# A two-helix minibinder for a water stress and hypersensitive response domain

The surface covered by the binder was a largely hydrophobic patch, formed by a helix, a strand and nearby loops, with charged residues around its rim. It belongs to a water stress and hypersensitive response domain-containing protein from Olavius algarvensis associated proteobacterium Delta 3, and the sequence used may be a single domain of that protein.

Target: MTPNVRNPWAAGLLAVIWLISGCAGVNRRVEPPKMHFAGIQLKEISGLESTFQVDLRVINGNPMPLAIEGITCDLTVNERRFASGVSGENSKIAAYGTAVVSITLYSSILDVFKGVLTMEKEDTVEYILAGKVQLGGGVRPSTIPFKISGTLDAVTLQ

Starting binder: DDEDELEFAAEISRYLRQLMRENNMGANGRASGREQYRLLKKAVREIRRRYRAWLRRRRRRRRR

In silico complex, binder last:
Amino acid sequence: MTPNVRNPWAAGLLAVIWLISGCAGVNRRVEPPKMHFAGIQLKEISGLESTFQVDLRVINGNPMPLAIEGITCDLTVNERRFASGVSGENSKIAAYGTAVVSITLYSSILDVFKGVLTMEKEDTVEYILAGKVQLGGGVRPSTIPFKISGTLDAVTLQ
Amino acid sequence: DDEDELEFAAEISRYLRQLMRENNMGANGRASGREQYRLLKKAVREIRRRYRAWLRRRRRRRRR
Repeated sequence: MTPNVRNPWAAGLLAVIWLISGCAGVNRRVEPPKMHFAGIQLKEISGLESTFQVDLRVINGNPMPLAIEGITCDLTVNERRFASGVSGENSKIAAYGTAVVSITLYSSILDVFKGVLTMEKEDTVEYILAGKVQLGGGVRPSTIPFKISGTLDAVTLQ
Repeated sequence: DDEDELEFAAEISRYLRQLMRENNMGANGRASGREQYRLLKKAVREIRRRYRAWLRRRRRRRRR
């Protein structure tokens, strides 16, 4: 259906509507937040299943709040899969702010003791925390991969 | 075979649960990071000790 151009008010109104519609689909660009390992705790052991809480420090370097809508996380210890989990818990991180986000990871006791057996006499634990953060609020990128690696020792477990 | 391994995992599960109770660890625990690291080292040593004993028991059950 072609618009009737004999009515200048109708053409002007349609132009305004068109401009408004064009802006509605724009995704805001954000800098990916920085992610740091903040801690891990053994929460519970039930039967042959164990749960861990992993704390991640998330730093928002953007001038607006970031909304976290989901996180997937896998923990590898000494190149063996140790635990994994998914969180759909919503969090908000203030503009230029920092927050600690916690994720429950699940492991079998079988995986726990096999991981322990890979530790040498020096009690050195090499870890990799990898996964994805799902951002809300229509931002781009909306899915942020992360990979955090290191070695656990007395200083790291503060 | 697989059943033997599950039996050992159950032993380790019981040990770790007891360790958590004795040291106020877990969801309601208040152990500091330094204390948790000390307990980790204790647990690692004990799990290794039990694993060696389990290997000896398994070897004896399988001897011919």

Every structure and effect described here was computed, not measured.

The 64-residue binder had two helices joined by a loop. Helix 1 ran from F113 and K114 on the target's helix to L42–I45 on its strand, while helix 2 lay against target V116, L117 and M119. Each round was compared with the template, the best design up to that point.

## The target's strand and adjoining loop

Round 1 combined L16V and L40G, and was predicted to weaken binding. Binder L16 had rested on target I45, whereas binder L40 had no consistent partner. The variant could not be placed reliably on the target. Valine has less reach than leucine and glycine tends to loosen a helix, so either could have been responsible.

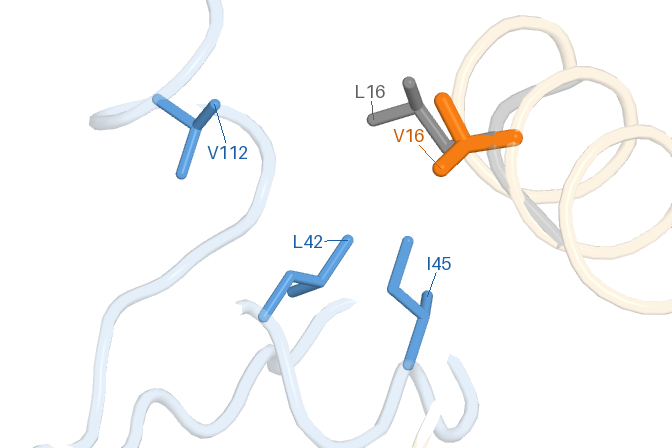
L16V near target L42, I45 and V112, with the old side chain in gray, the new one in orange and target residues in blue. Each close-up shows one of several predicted models, with close polar atoms joined by dashes; the text goes by what most predictions agree on, which may be fewer bonds.

In round 2, M20L with R48Q was expected to reduce affinity. Binder M20 had spread across target L42, K43 and I45, and binder R48 had leaned on target M119. No dependable arrangement emerged, though branched leucine may have followed the strand less easily than flexible methionine.

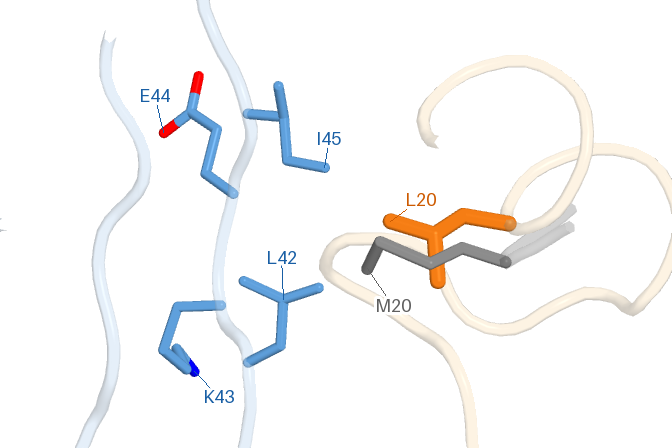
M20L beside target L42, K43, E44 and I45.

A27P, in round 3, was predicted to leave binding about the same. This binder loop position had formed a backbone-to-backbone hydrogen bond with target K43. Proline, which has no amide hydrogen to donate, packed against K43 instead, perhaps an even trade. The template was kept.

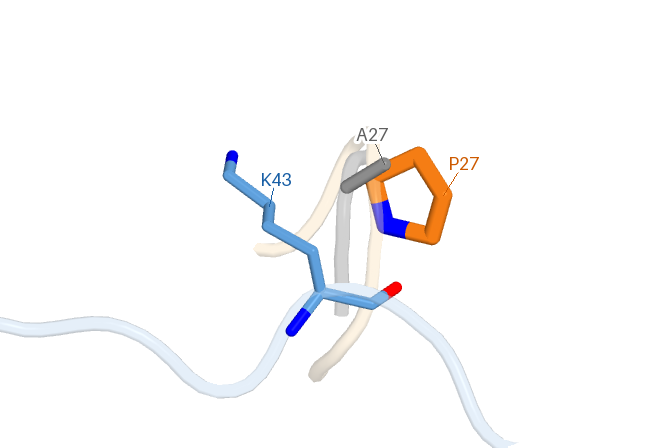
A27P next to target K43.

For L6Q in round 4, the predicted effect was also neutral. L6, in binder helix 1, had only grazed target L48, so there may have been little to lose. The variant's placement was uncertain, however, and it was not adopted.

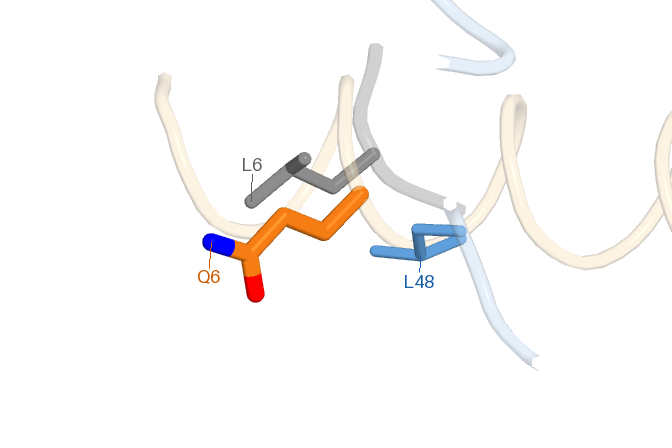
L6Q near target L48.

## Helix 2 and the target's flanking loops

Round 5 introduced R48K, which was expected to enhance affinity. Like the arginine, the binder's new lysine lay against target M119, but it also formed a hydrogen bond to that residue's backbone. Its flexible stem probably preserved the packing while bringing the amine within reach of the carbonyl. R48K entered the template.

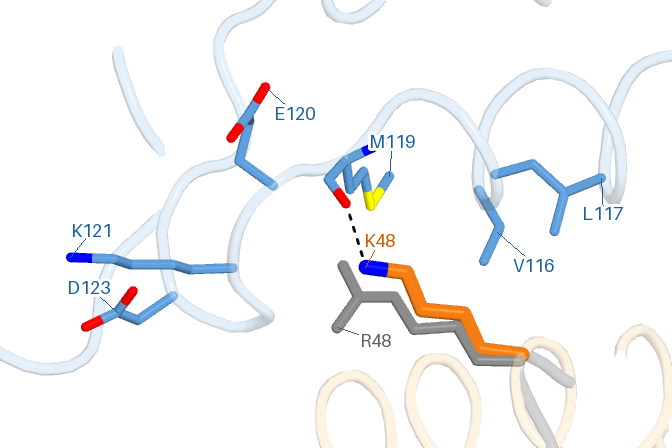
R48K with target V116, L117, M119, E120, K121 and D123.

The round 6 variant, L16M with Q36L, was expected to be a much weaker binder. Binder L16 had contacted target I45, and binder Q36 had just reached target Q41. The new contacts could not be established. Both replacements of L16 had now accompanied losses, hinting that leucine's shape mattered, but neither was tested alone.

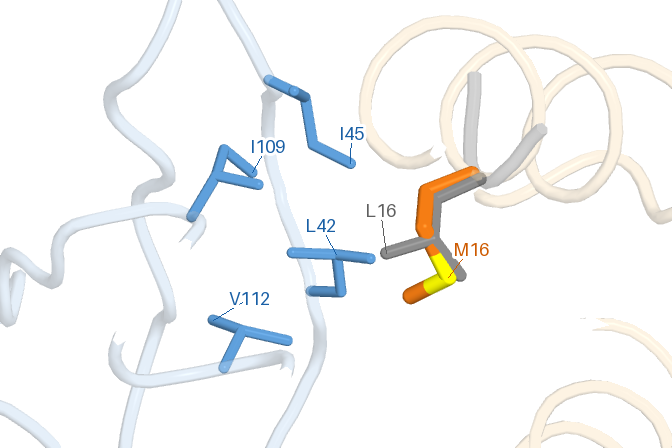
L16M among target L42, I45, I109 and V112.

R34K and Y37R together were predicted to weaken binding in round 7. Binder R34 had brushed target Q158, while the ring of binder Y37 had covered target D153, A154 and L157. With no trustworthy model of the complex, one possibility was that charged arginine sat poorly beside the nonpolar members of that group.

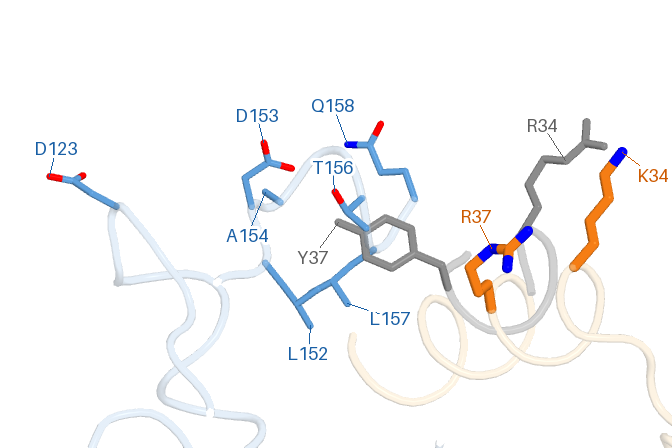
Y37R and R34K with target D123, L152, D153, A154, T156, L157 and Q158.

## The face of helix 1

Round 8 paired A9S with K41S, and the predicted effect was strongly negative. Binder A9 had nestled among target I109, L110 and F113, and binder K41 had lain against target E122. The variant found no convincing position. Burying a serine hydroxyl among hydrophobic residues could have been costly, as could losing a positive charge beside the glutamate.

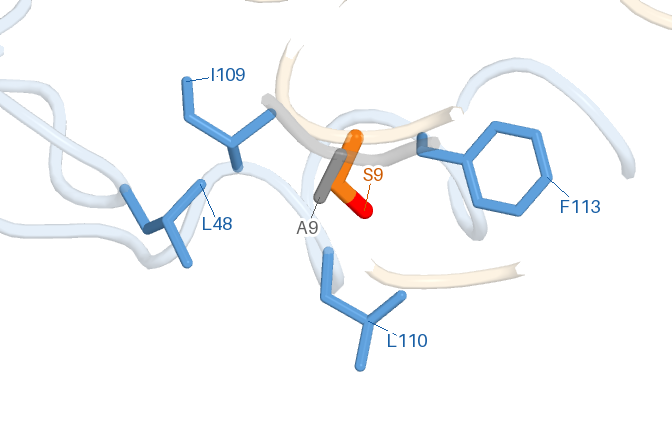
A9S facing target L48, I109, L110 and F113.

A9W with R34M, in round 9, was expected to reduce affinity sharply. Binder R34 had made only its marginal contact with target Q158, so the closely surrounded A9 was the likelier cause. Tryptophan was probably too bulky for the space by target I109, L110 and F113, although no reliable structure confirmed a clash.

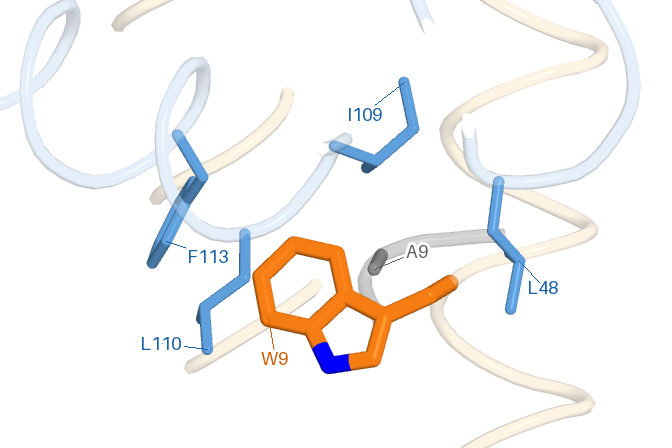
A9W facing target L48, I109, L110 and F113.

On its own, E5G was predicted to weaken binding greatly in round 10. Binder E5 had formed a salt bridge with target K114, and without it the placement became uncertain. Glycine removed the charge and the whole side chain, and may also have frayed the start of helix 1.

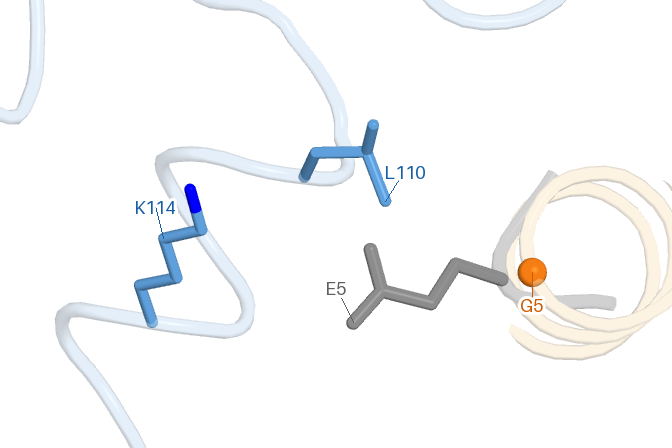
E5G beside target L110 and K114.

Round 11 brought R17A and R34P, with a negative predicted effect. The long stem of binder R17 had covered target I45, while binder R34 had scarcely met target Q158. The complex was not modelled with confidence. Alanine may have left I45 exposed, or proline may have disturbed helix 2.

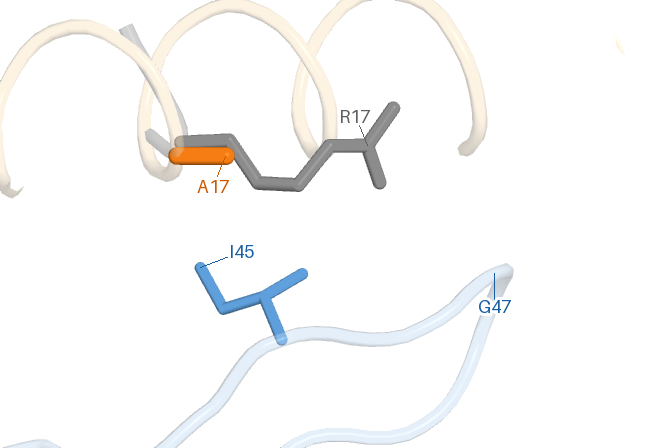
R17A near target I45 and G47.

Carrying L6E and M20Y, the round 12 design was expected to be a far weaker binder. In this template, binder L6 touched target L110, and binder M20 lay on target L42 and I45. No credible arrangement resulted. A charge beside L110 or a rigid ring against the strand could each have been unfavorable.

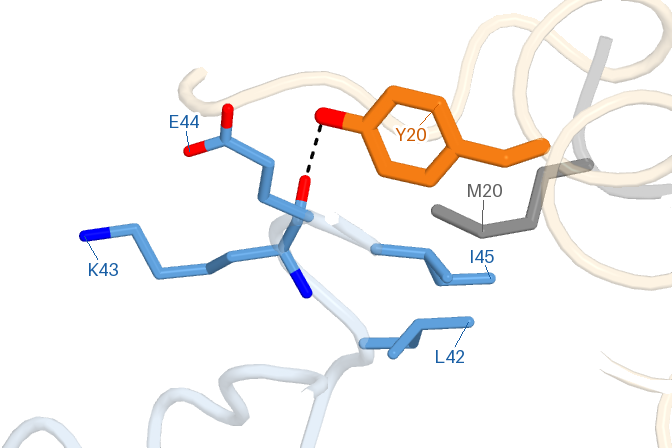
M20Y beside target L42, K43, E44 and I45.

I12V was predicted to strengthen binding in round 13. The binder's isoleucine had contacted target I109, and the valine contacted both I109 and F113. Trimming one carbon may have let helix 1 settle more snugly against the target's helix while keeping the contact hydrophobic. The change was carried forward.

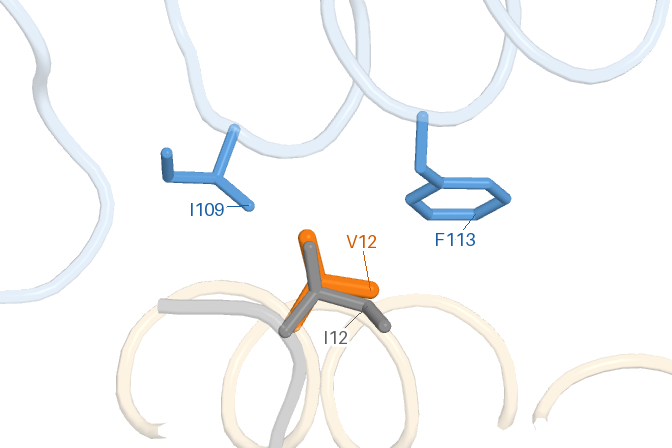
I12V against target I109 and F113.

## The binder's loop and the edges of the patch

In round 14, R30D with Q36N was expected to reduce affinity. Position 30 in the binder's loop had no stable partner with either side chain. Binder Q36 had packed against target L157, which the shorter asparagine hardly reached. That loss may have contributed, but the loop's charge reversal could not be excluded.

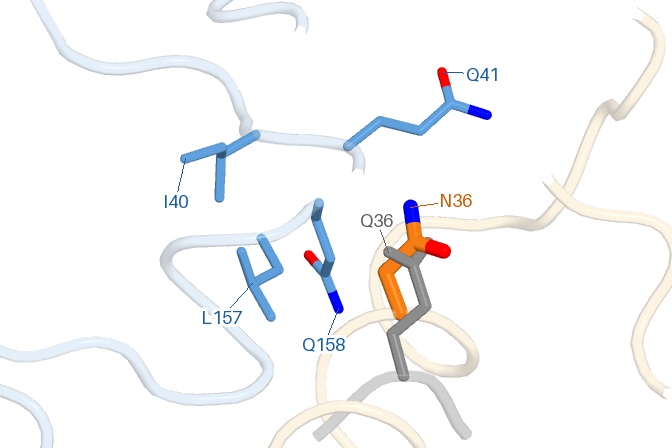
Q36N with target I40, Q41, L157 and Q158.

The predicted effect of A10P with Y37A, in round 15, was positive. Binder A10 had only skimmed target L48, whereas proline packed against it. Binder Y37 had hydrogen-bonded to the backbone of target D123 and covered target D153, A154 and L157, and alanine kept none of this.

The binder also shifted. Its E5, A27 and K41 gained packing on target L117, K43 and L157, respectively. Meanwhile E5 lost its salt bridge to target K114, and binder A9 left target I109 and F113. Removing the tyrosine may have permitted a better overall fit, though neither change was isolated. Both joined the template.

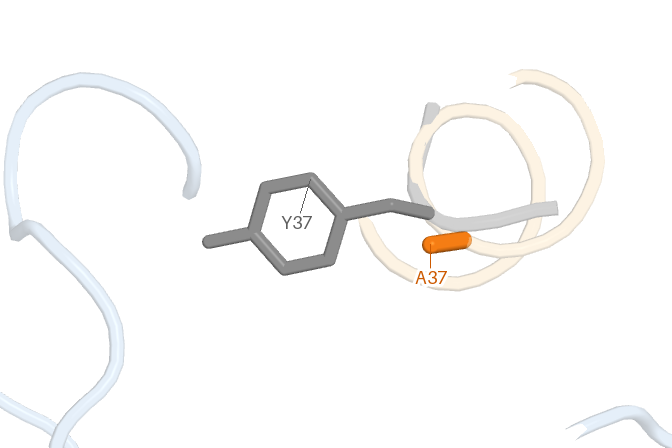
Y37A, with the old binder laid onto the new pose and no target residue close enough to be drawn.

Round 16 combined L6S and Y51M, and was predicted to weaken binding markedly. Binder L6 had been at the fringe of target L110, while Y51, in binder helix 2, had lain across target F113 and L117. The variant's position was unresolved. Since polar L6Q had seemed neutral in an earlier template, losing the broad aromatic ring was the more plausible cause.

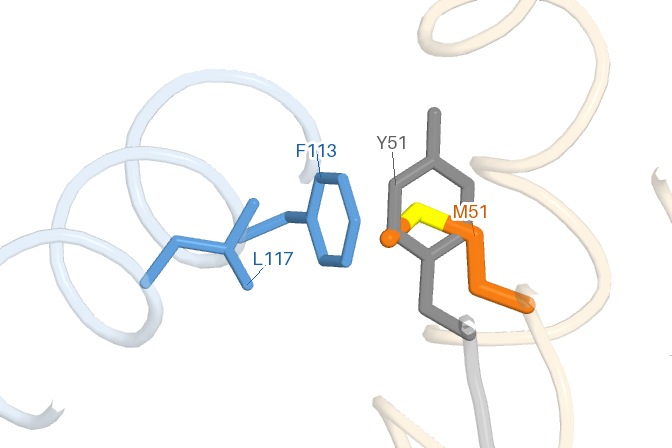
Y51M next to target F113 and L117.

With A31I and K41R, the round 17 design was expected to be a stronger binder. Binder loop position 31 had no lasting target contact before or after. Binder K41 had packed on target L152, T156 and L157, whereas arginine only lightly touched the acidic target residues E122 and D123.

Elsewhere, binder E5 gained packing on target K114, and binder Q36 formed hydrogen bonds to the backbone of target I40 and L42. These indirect gains may explain the result better than the changed side chains' own contacts. This design became the template.

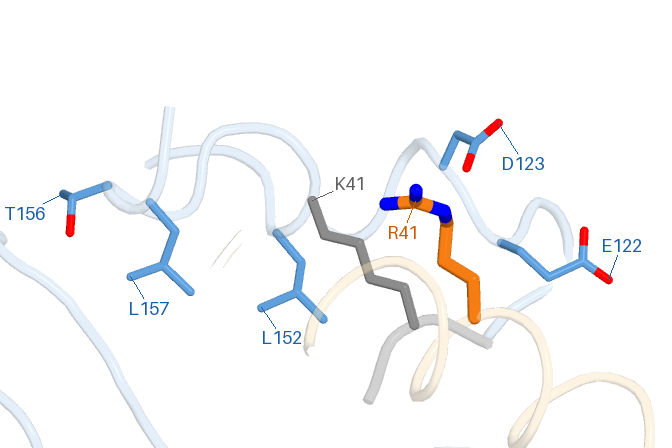
K41R with target E122, D123, L152, T156 and L157.

Round 18 joined A27P with Q36N, and affinity was expected to stay about level. Proline again replaced the backbone bond to target K43 with packing. Binder N36 kept the hydrogen bond to target I40 and lost the one to L42, but packed on target Q41.

Binder R17 also lost a hydrogen bond to the backbone of target G47. In possible compensation, binder L16 reached target L42, binder M20 reached target K43, and the backbone of binder G26 hydrogen-bonded to that lysine. The template stood.

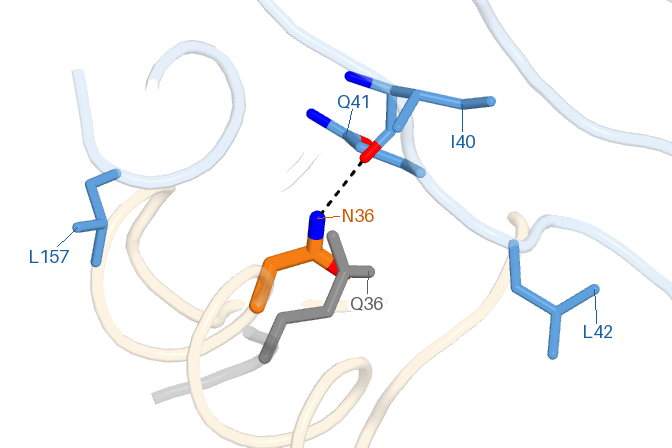
Q36N beside target I40, Q41, L42 and L157.

S13A with Q36N, in round 19, was predicted to weaken binding severely. Binder S13 had touched target I109 and hydrogen-bonded to the backbone of target G47, while binder Q36 had bonded to the backbone of target I40 and L42. No secure placement was found. Q36N had been tolerated alongside A27P, which pointed to the lost serine hydroxyl without proving it responsible.

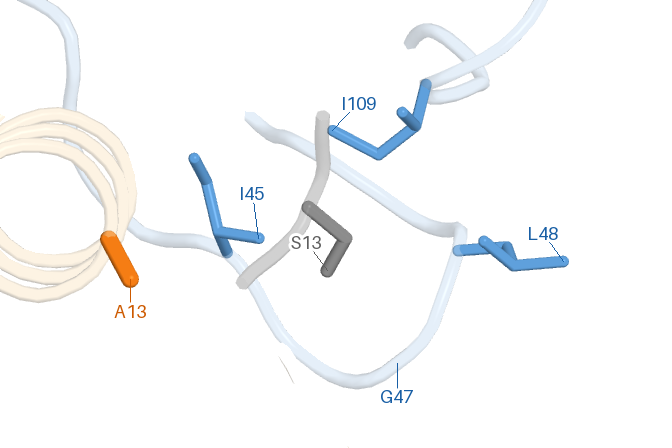
S13A, with the variant laid onto the earlier design's pose, near target I45, G47, L48 and I109.

## The whole interface

The best design came from round 17 and carried A10P, I12V, A31I, Y37A, K41R and R48K. It was expected to be a much stronger binder than the starting design, and its interface was modelled with confidence.

Final binder: DDEDELEFAPEVSRYLRQLMRENNMGANGRISGREQARLLRKAVREIKRRYRAWLRRRRRRRRR

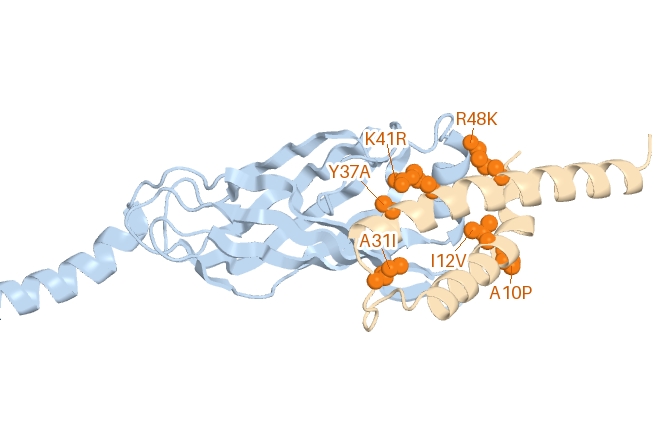
The final complex, with the target in pale blue, the binder in pale orange and side chains that differ from the start as orange spheres.

The predictions favored close hydrophobic cover of the target's helix. Binder A9 and V12 supplied small side chains against target L110, I109 and F113, with P10 on neighboring target L48. Aromatic binder residues F8 and Y51 met target F113, and binder V44 and I47 covered target V116. Along the target's strand, binder L16, M20 and the stem of R17 covered I45, with M20 also reaching L42.

The favored polar contacts largely went to the target's backbone: binder S13 and R17 to G47, Q36 to I40 and L42, A27 to K43, and K48 to M119. At the rim, acidic binder residues D2 and E5 faced target K114, with D2 forming the salt bridge, and basic binder residues R41 and R45 lay near target E122.

The predictions argued most directly against glycine at binder position 5. More tentatively, because the changes came in pairs, they disfavored bulky or polar residues at 9, losing the hydroxyl at 13 or the ring at 51, and replacing L16, R17 or M20.